Mutating a minibinder against a barstar domain protein

The target is a barstar (barnase inhibitor) domain-containing protein from Pseudoxanthomas.

Target sequence: MSQSGFDIGLDDATRAGVYKVEAADLPALAAAARDAGLLLRRVDLEGCRDKASLLLRIGTTLDFPAGWGRNWDGLLDALRDLSWLPAPGYVLAIDGVSSLQAARSKDLETLVAVLADAAQWWAEDGVPFWAFLALDSTPRAQGRAR

Starting binder sequence: MKREEAIEKVKKLKEKLKKENGAQVLMMYPEGKELKIDEFIIFLIKEDSVIEIELIFDENANLISKTTEIRKKKKR

Backbone model:
């Protein structure tokens, strides 16, 4: 956790959006988010095999209020709200995507679209909303056997 | 298919930059469907600055644009 922060432009809402990154880079991205004063949440989607568990995992990670709609529209509404997590901007570090892509690729595509819509919505208010999806989660699956 | 080839070329560049500079190197690219171009961003992390390299590939994984920008820390 004692990583030095650096400026990669995370405070620029016009560049914020959904990006694929390497999993090994997530700690550096987290440090950059903290240096920029943005709220960081790590979303681990490993093991999610249906839409309901995917949505629950995201809602739990982001402290969604009880009674939120557990569907794609409800997710987007909550991501556009976030009043319970006030911050000058947001960074979601999303891991475990390879397993979801293999098992639930349409849900991953929908998640990406929802995240992109949320990022665009926030950008119109000058608030950066970043979603970094880790490209390479294979080593974690292999690492279990060690 | 061609996106995977472009990704591999960028990963090779990332490793080369890491070796040549002894610095932390990040790469990211926008998530989306396969299009006519693929965009990649590499950040080379230095003590006082960040060098941002944007790479654009055509649908055949040929590099068609490379743009370099230096971001300095605020108080510099």
């Amino acid at each position: 956790m004692s990583q030095s922060g650096f400026d990669i432009g995370l405070d620029d809402a016009t560049r914020a959006g959904v990006y694929k990154v390497e999993a090994a880079d997530l700690p550096a991205l987290a440090a950059a988010a903290r240096d920029a004063g943005l709220l960081l949440r790590r979303v681990d989607l490993e093991g999610c095999r249906d839409k309901a568990s995917l949505l629950l995992r995201i809602g739990t990670t982001l402290d969604f209020p009880a009674g939120w709609g557990r569907n794609w529209d409800g997710l987007l509404d909550a991501l556009r709200d976030l009043s319970w997590l006030p911050a000058p901007g947001y960074v979601l570090a999303i891991d475990g995507v390879s397993s979801l892509q293999a098992a639930r690729s349409k849900d991953l595509e929908t998640l990406v679209a929802v995240l992109a819509d949320a990022a665009q919505w926030w950008a119109e208010d000058g608030v950066p909303f970043w979603a970094f999806l880790a490209l390479d989660s294979t080593p974690r699956a292999q690492g279990r056997a060690r | 298919m061609k996106r995977e080839e472009a990704i591999e070329k960028v990963k090779k560049l990332k490793e080369k930059l890491k070796k040549e500079n002894g610095a932390q190197v990040l790469m990211m690219y926008p998530e989306g469907k396969e299009l006519k171009i693929d965009e990649f961003i590499i950040f080379l992390i230095k003590e006082d600055s960040v060098i941002e390299i944007e790479l654009i590939f055509d649908e055949n994984a040929n590099l068609i644009s490379k743009t370099t920008e230096i971001r300095k820390k605020k108080k510099r």

Every structure and binding outcome here is computed, not measured.

1. We begin with leucine in place of the binder's Met27, and predicted binding goes down. Met27, on the first strand, rests against target Glu22 and makes a backbone hydrogen bond to target Asp25. The mutant has no reliable pose, so we can only guess that branched leucine fits less well here. The starting design remains our reference, the best design so far.

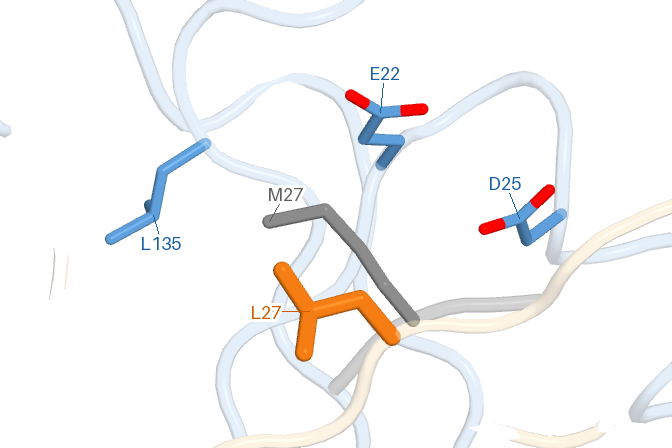
Leucine in place of Met27 near target Glu22, Asp25 and Leu135, with the old side chain gray, the new one orange and target residues blue. In every panel, a dashed line is a polar contact in that particular model; a bond that most other predictions lack is treated as absent in the text.

2. With arginine in place of Lys14 and alanine in place of Pro30, the modelled interaction is essentially undisturbed. Lys14, on the binder's helix, forms salt bridges with target Glu22 and Asp25, while arginine keeps only the latter. On the first strand, alanine touches target Tyr19 as proline does, and binder Ile41 joins in. We keep the reference.

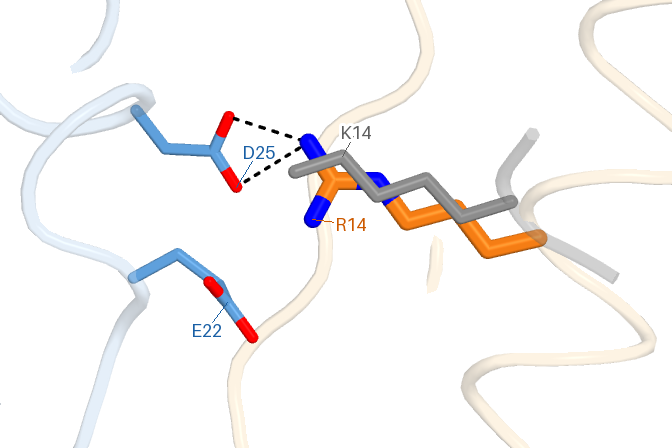
Arginine in place of Lys14, with target Glu22 and Asp25.

3. Arginine in place of Lys14, now alone, compromises predicted affinity, and the pose becomes uncertain. The charge is unchanged, so lysine's shape may better suit the target's two acidic residues. This also suggests that alanine offsets a cost in the previous mutant.

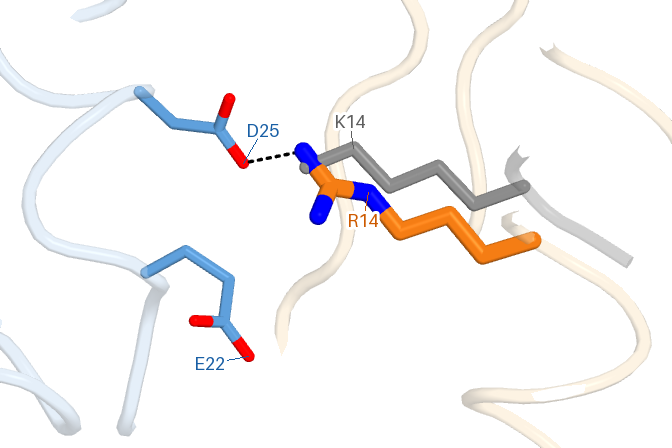
Arginine alone in place of Lys14, beside target Glu22 and Asp25.

4. Applied to this binder, valine in place of Arg71 is predicted to be roughly neutral. Arg71, on the fourth strand, lies against target Ile8 but close to the positive target Arg15. Valine only grazes target Asp7. Lost packing and relieved repulsion may cancel, and Arg71 stays.

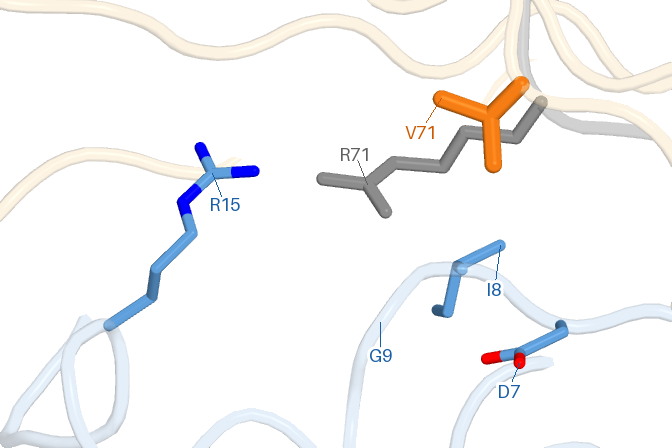
Valine in place of Arg71, with target Asp7, Ile8 and Arg15.

5. Relative to the reference, a mutant with arginine in place of both Lys14 and Met28 is predicted to bind far worse. Met28, on the first strand, nestles against target Tyr19 and Phe132. Burying a charge there is plausibly costly, but we have no dependable pose, and the Lys14 mutation is already unfavorable alone.

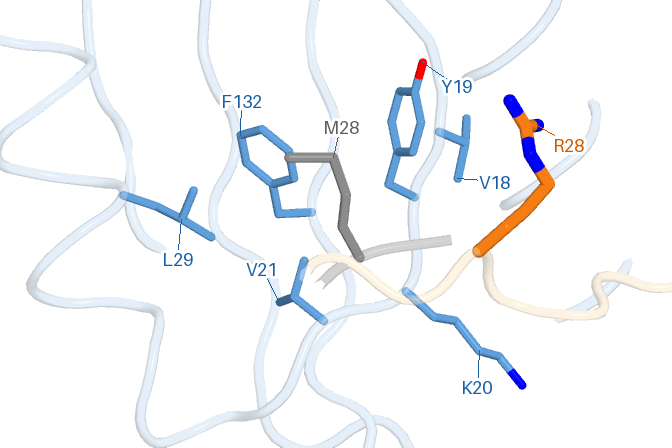
Arginine in place of Met28, laid onto the earlier pose near target Tyr19, Val21 and Phe132.

6. If we put valine in place of both Leu26 and Phe43, the binder is expected to bind worse. Leu26, on the first strand, contacts target Phe6, Asp25 and Ala28, while Phe43, on the second, covers target Ile8. Valine may be too short for either job, though the mutant's placement is too uncertain to check.

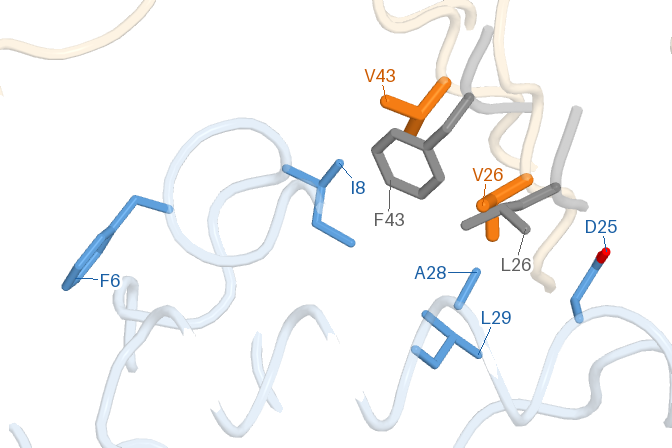
Valines in place of Leu26 and Phe43, with target Phe6, Ile8, Asp25 and Ala28.

7. Next come tyrosine in place of Lys11, asparagine in place of Met27 and isoleucine in place of Phe43. Predicted binding falls steeply, with no trustworthy pose. Tyrosine cannot keep the salt bridge from Lys11, on the helix, to target Glu22, and the other mutations alter side chains touching target Glu22 and Ile8. We cannot divide the blame.

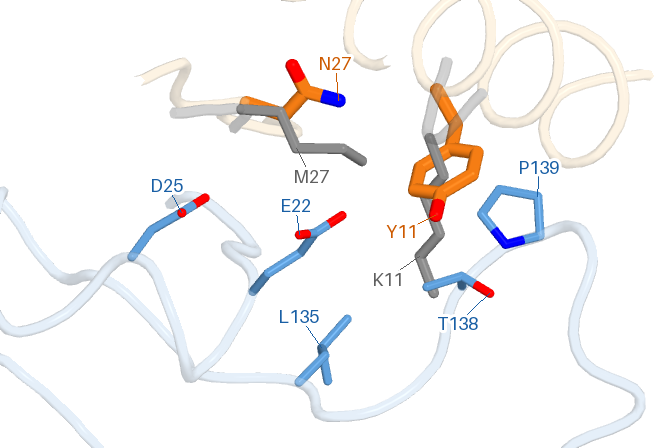
Asparagine in place of Met27 and tyrosine in place of Lys11, with target Glu22 and Asp25.

8. With leucine in place of Met28 and asparagine in place of both Glu34 and Asp38, the modelled interaction is reinforced. Leucine keeps target Tyr19 and Phe132 and adds target Leu29. In the binder's loop, where neither acid has a lasting contact, Asn34 now hydrogen bonds to the backbone of target Ala16 and touches target Ala116, while Asn38 stays free. Binder Leu35 also settles onto target Gly17 and Tyr19. Both nonpolar fit and loop anchoring may help, and all three mutations enter the reference.

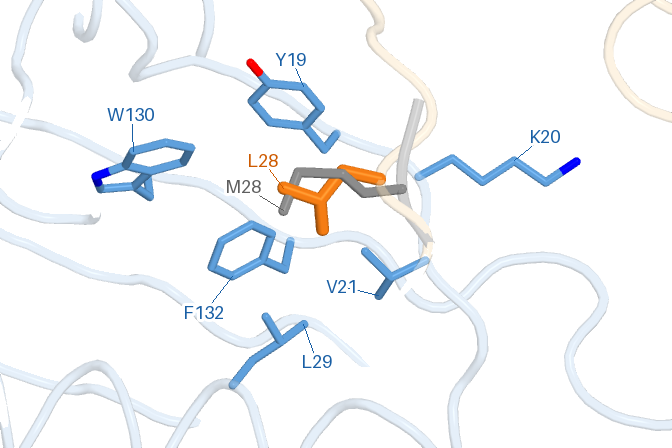
Leucine in place of Met28, with target Tyr19, Leu29 and Phe132.

9. Lysine in place of Leu28, phenylalanine in place of Leu35 and glutamate in place of Ile45 together severely compromise predicted affinity. No convincing pose emerges. Leu28 faces nonpolar side chains and Ile45, on the second strand, meets target Phe6, so charges probably suit neither site. The larger residue at position 35 might also crowd target Gly17 and Tyr19.

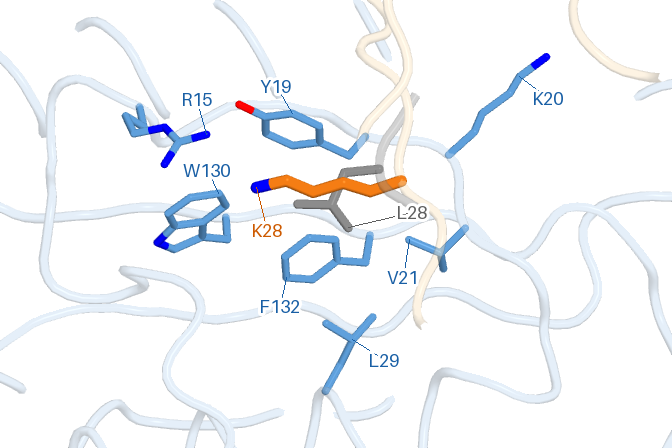
Lysine in place of Leu28, with target Tyr19, Leu29 and Phe132.

10. Asparagine in place of Val50 is predicted to be detrimental to binding. This third-strand valine only brushes target Asp7 and Ile8, and asparagine holds no stable contact. Yet the pose shifts, parting binder Leu26 from target Ala28 and binder Leu35 from target Tyr19. Valine favors strands, so it may help hold the sheet in position.

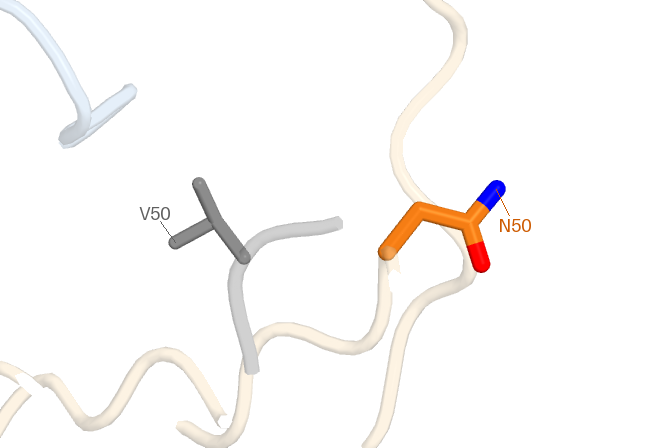
Asparagine in place of Val50, with the old binder laid onto the new pose.

11. Relative to the reference, a mutant with lysine in place of Glu4 and leucine in place of Met27 is predicted to bind better. Position 4, on the helix, has no consistent target contact, and position 27 skims target Lys20, Val21 and Asp25 before and after. Binder Leu28 trades target Leu29 for Val21. These contacts do not clearly explain the gain. Leu27 is unfavorable in the first mutant, so the changed background or Lys4 presumably matters. We carry both mutations forward.

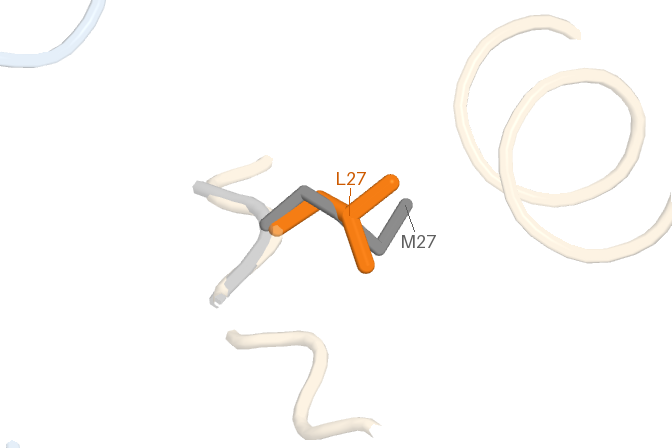
Leucine in place of Met27 on the binder.

12. If threonine goes in place of Leu26, we expect far worse binding. In the reference, Leu26 lies against Asp25, Ala28 and Leu29 on a target helix. Shorter, more polar threonine probably covers that surface poorly, although the mutant cannot be placed with confidence.

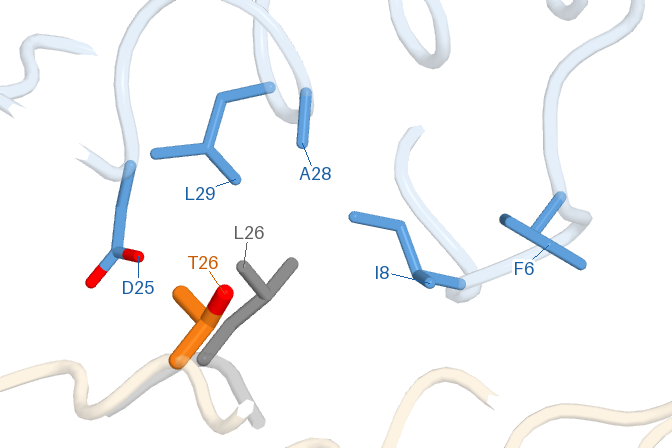
Threonine in place of Leu26, with target Asp25, Ala28 and Leu29.

13. Now take asparagine in place of Leu26 and tryptophan in place of Pro30. Predicted binding drops sharply. Where proline touches only target Tyr19, tryptophan also reaches target Ile8, Val21, Leu29, Trp130 and Phe132. But the pose moves: binder Leu28 loses target Tyr19, Val21 and Phe132, and Asn26 leaves the target helix, merely grazing target Phe6. Tryptophan may be displacing Leu28, so a well-packed new residue need not mean a better interface.

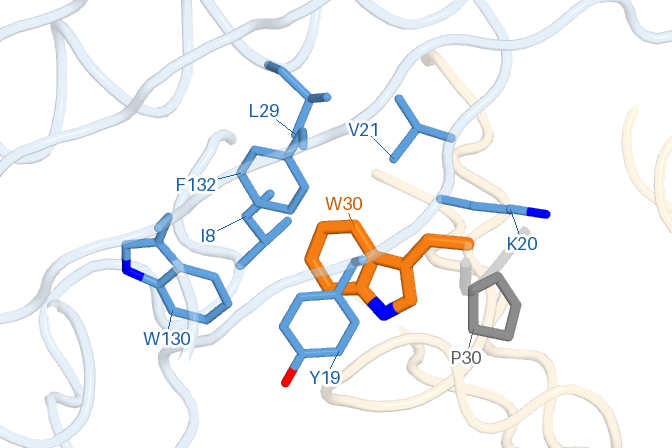
Tryptophan in place of Pro30 near target Tyr19, Trp130 and Phe132, with the old binder laid onto the new pose.

14. With tyrosine in place of Leu26, glutamine in place of Glu52 and leucine in place of Lys73, the modelled interaction is badly undermined. The pose is unresolved. Tyrosine may be too bulky for the target helix, and glutamine lacks the charge for the third strand's salt bridge to target Arg15. Lys73, in a loop, has only glancing contacts with target Ser4 and Gly5 to lose.

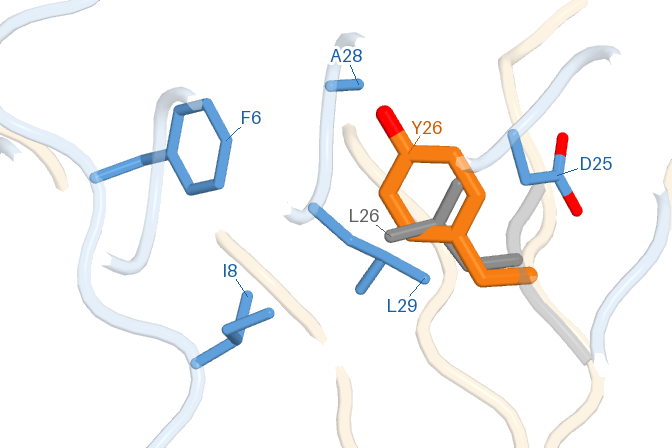
Tyrosine in place of Leu26, with target Asp25, Ala28 and Leu29.

15. Phenylalanine in place of Leu26, on its own, greatly compromises predicted affinity. The ring keeps target Asp25, Ala28 and Leu29 and even adds target Ile8, so the contacts do not explain the loss. Taking all the mutants at this position together, we can infer that leucine's size and shape matter beyond its being nonpolar.

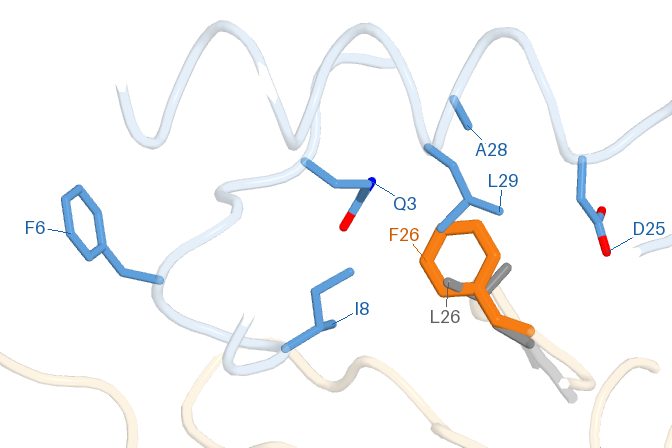
Phenylalanine in place of Leu26, with target Ile8, Asp25, Ala28 and Leu29.

16. Applied to this binder, proline in place of Ile37 is predicted to be beneficial. Neither residue touches the target consistently, so contacts offer no explanation. Proline restricts the backbone and might steady the loop carrying binder Asn34 and Leu35. This mutant becomes the reference.

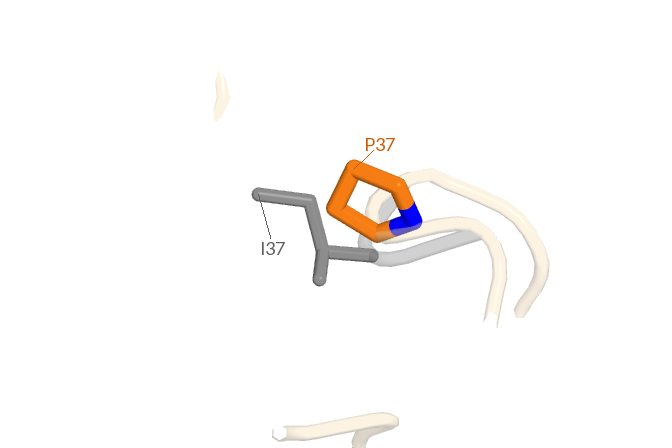
Proline in place of Ile37 on the binder.

17. Against the reference, a mutant with valine in place of Leu27, lysine in place of Val50 and tryptophan in place of Arg71 is predicted to bind worse. Position 27 keeps its light contacts. Lys50 exchanges valine's packing against target Phe6 for contact with target Asp7, including a hydrogen bond to its backbone. Trp71 gives up arginine's salt bridge to target Asp7 and its contact with target Ile8. Binder Ile45 also loses target Phe6, so uncovering this nonpolar patch may be the cost.

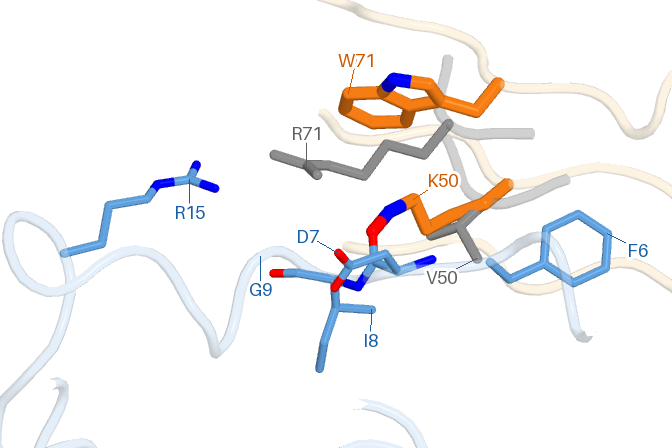
Lysine in place of Val50 and tryptophan in place of Arg71, with target Phe6, Asp7 and Ile8.

18. If we put glutamine in place of Arg76, the binder is expected to bind about equally well. This last residue only brushes target Ser4, and glutamine finds no regular partner, which suggests a peripheral position. Binder Asn34 loses its hydrogen bond to target Ala16 without evident cost. The reference stands.

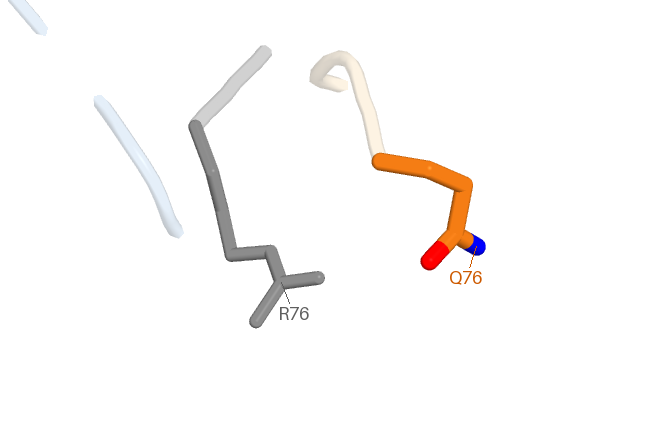
Glutamine in place of Arg76, with the old binder laid onto the new pose.

19. Consider glutamine in place of Ile41, leucine in place of Phe43 and isoleucine in place of Val50. Predicted binding moves steeply downward. Ile41, on the second strand, presses against target Tyr19, which glutamine hardly reaches. Leu43 retains target Ile8, and Ile50 extends from target Phe6 to Asp7 and Ile8. Meanwhile binder Leu28 gains target Leu29 but loses Val21 and Phe132. Disturbed central packing is a plausible cause, though no single mutation is isolated.

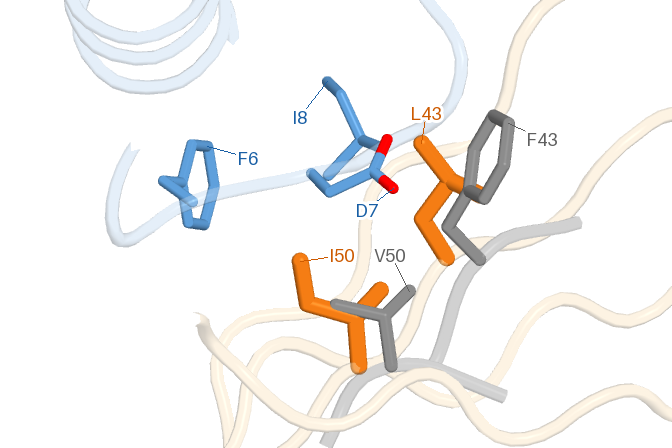
Isoleucine in place of Val50 and leucine in place of Phe43, with target Phe6, Asp7 and Ile8.

The best design overall is mutant 16, predicted to bind far better than the start, with a confidently modelled interface. It carries Lys4, Leu27, Leu28, Asn34, Pro37 and Asn38.

Final binder sequence: MKRKEAIEKVKKLKEKLKKENGAQVLLLYPEGKNLKPNEFIIFLIKEDSVIEIELIFDENANLISKTTEIRKKKKR

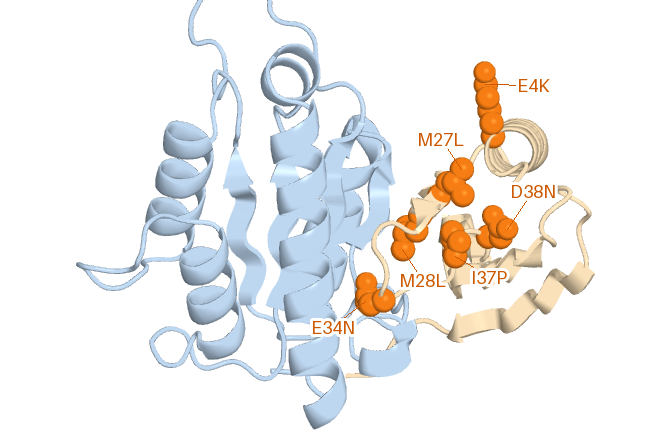
The final complex, with the target pale blue, the binder pale orange and side chains that differ from the start as orange spheres.

So what does this target want? The predictions favor a binder that pairs backbone to backbone with a target strand, binder Tyr29 with target Lys20 and binder Glu31 with target Val18. Alongside, they favor leucine at position 26 against the target helix and at position 28 against target Tyr19, Val21 and Phe132. Nonpolar binder residues complete the surface: Pro30, Leu35 and Ile41 surround target Tyr19, while Phe43, Ile45 and Val50 cover target Phe6 and Ile8.

Around that core, the predictions favor complementary charges. Binder Lys14 meets target Glu22 and Asp25, Lys33 meets target Asp117, Glu52 and Glu54 meet target Arg15, and Arg71 meets target Asp7. They also favor proline at loop position 37. They disfavor smaller, polar or aromatic replacements for Leu26, arginine alone at position 14 and asparagine at position 50. From combined mutations, and so less certainly, they also argue against charges at positions 28, 45 and 50 and a polar residue at position 41.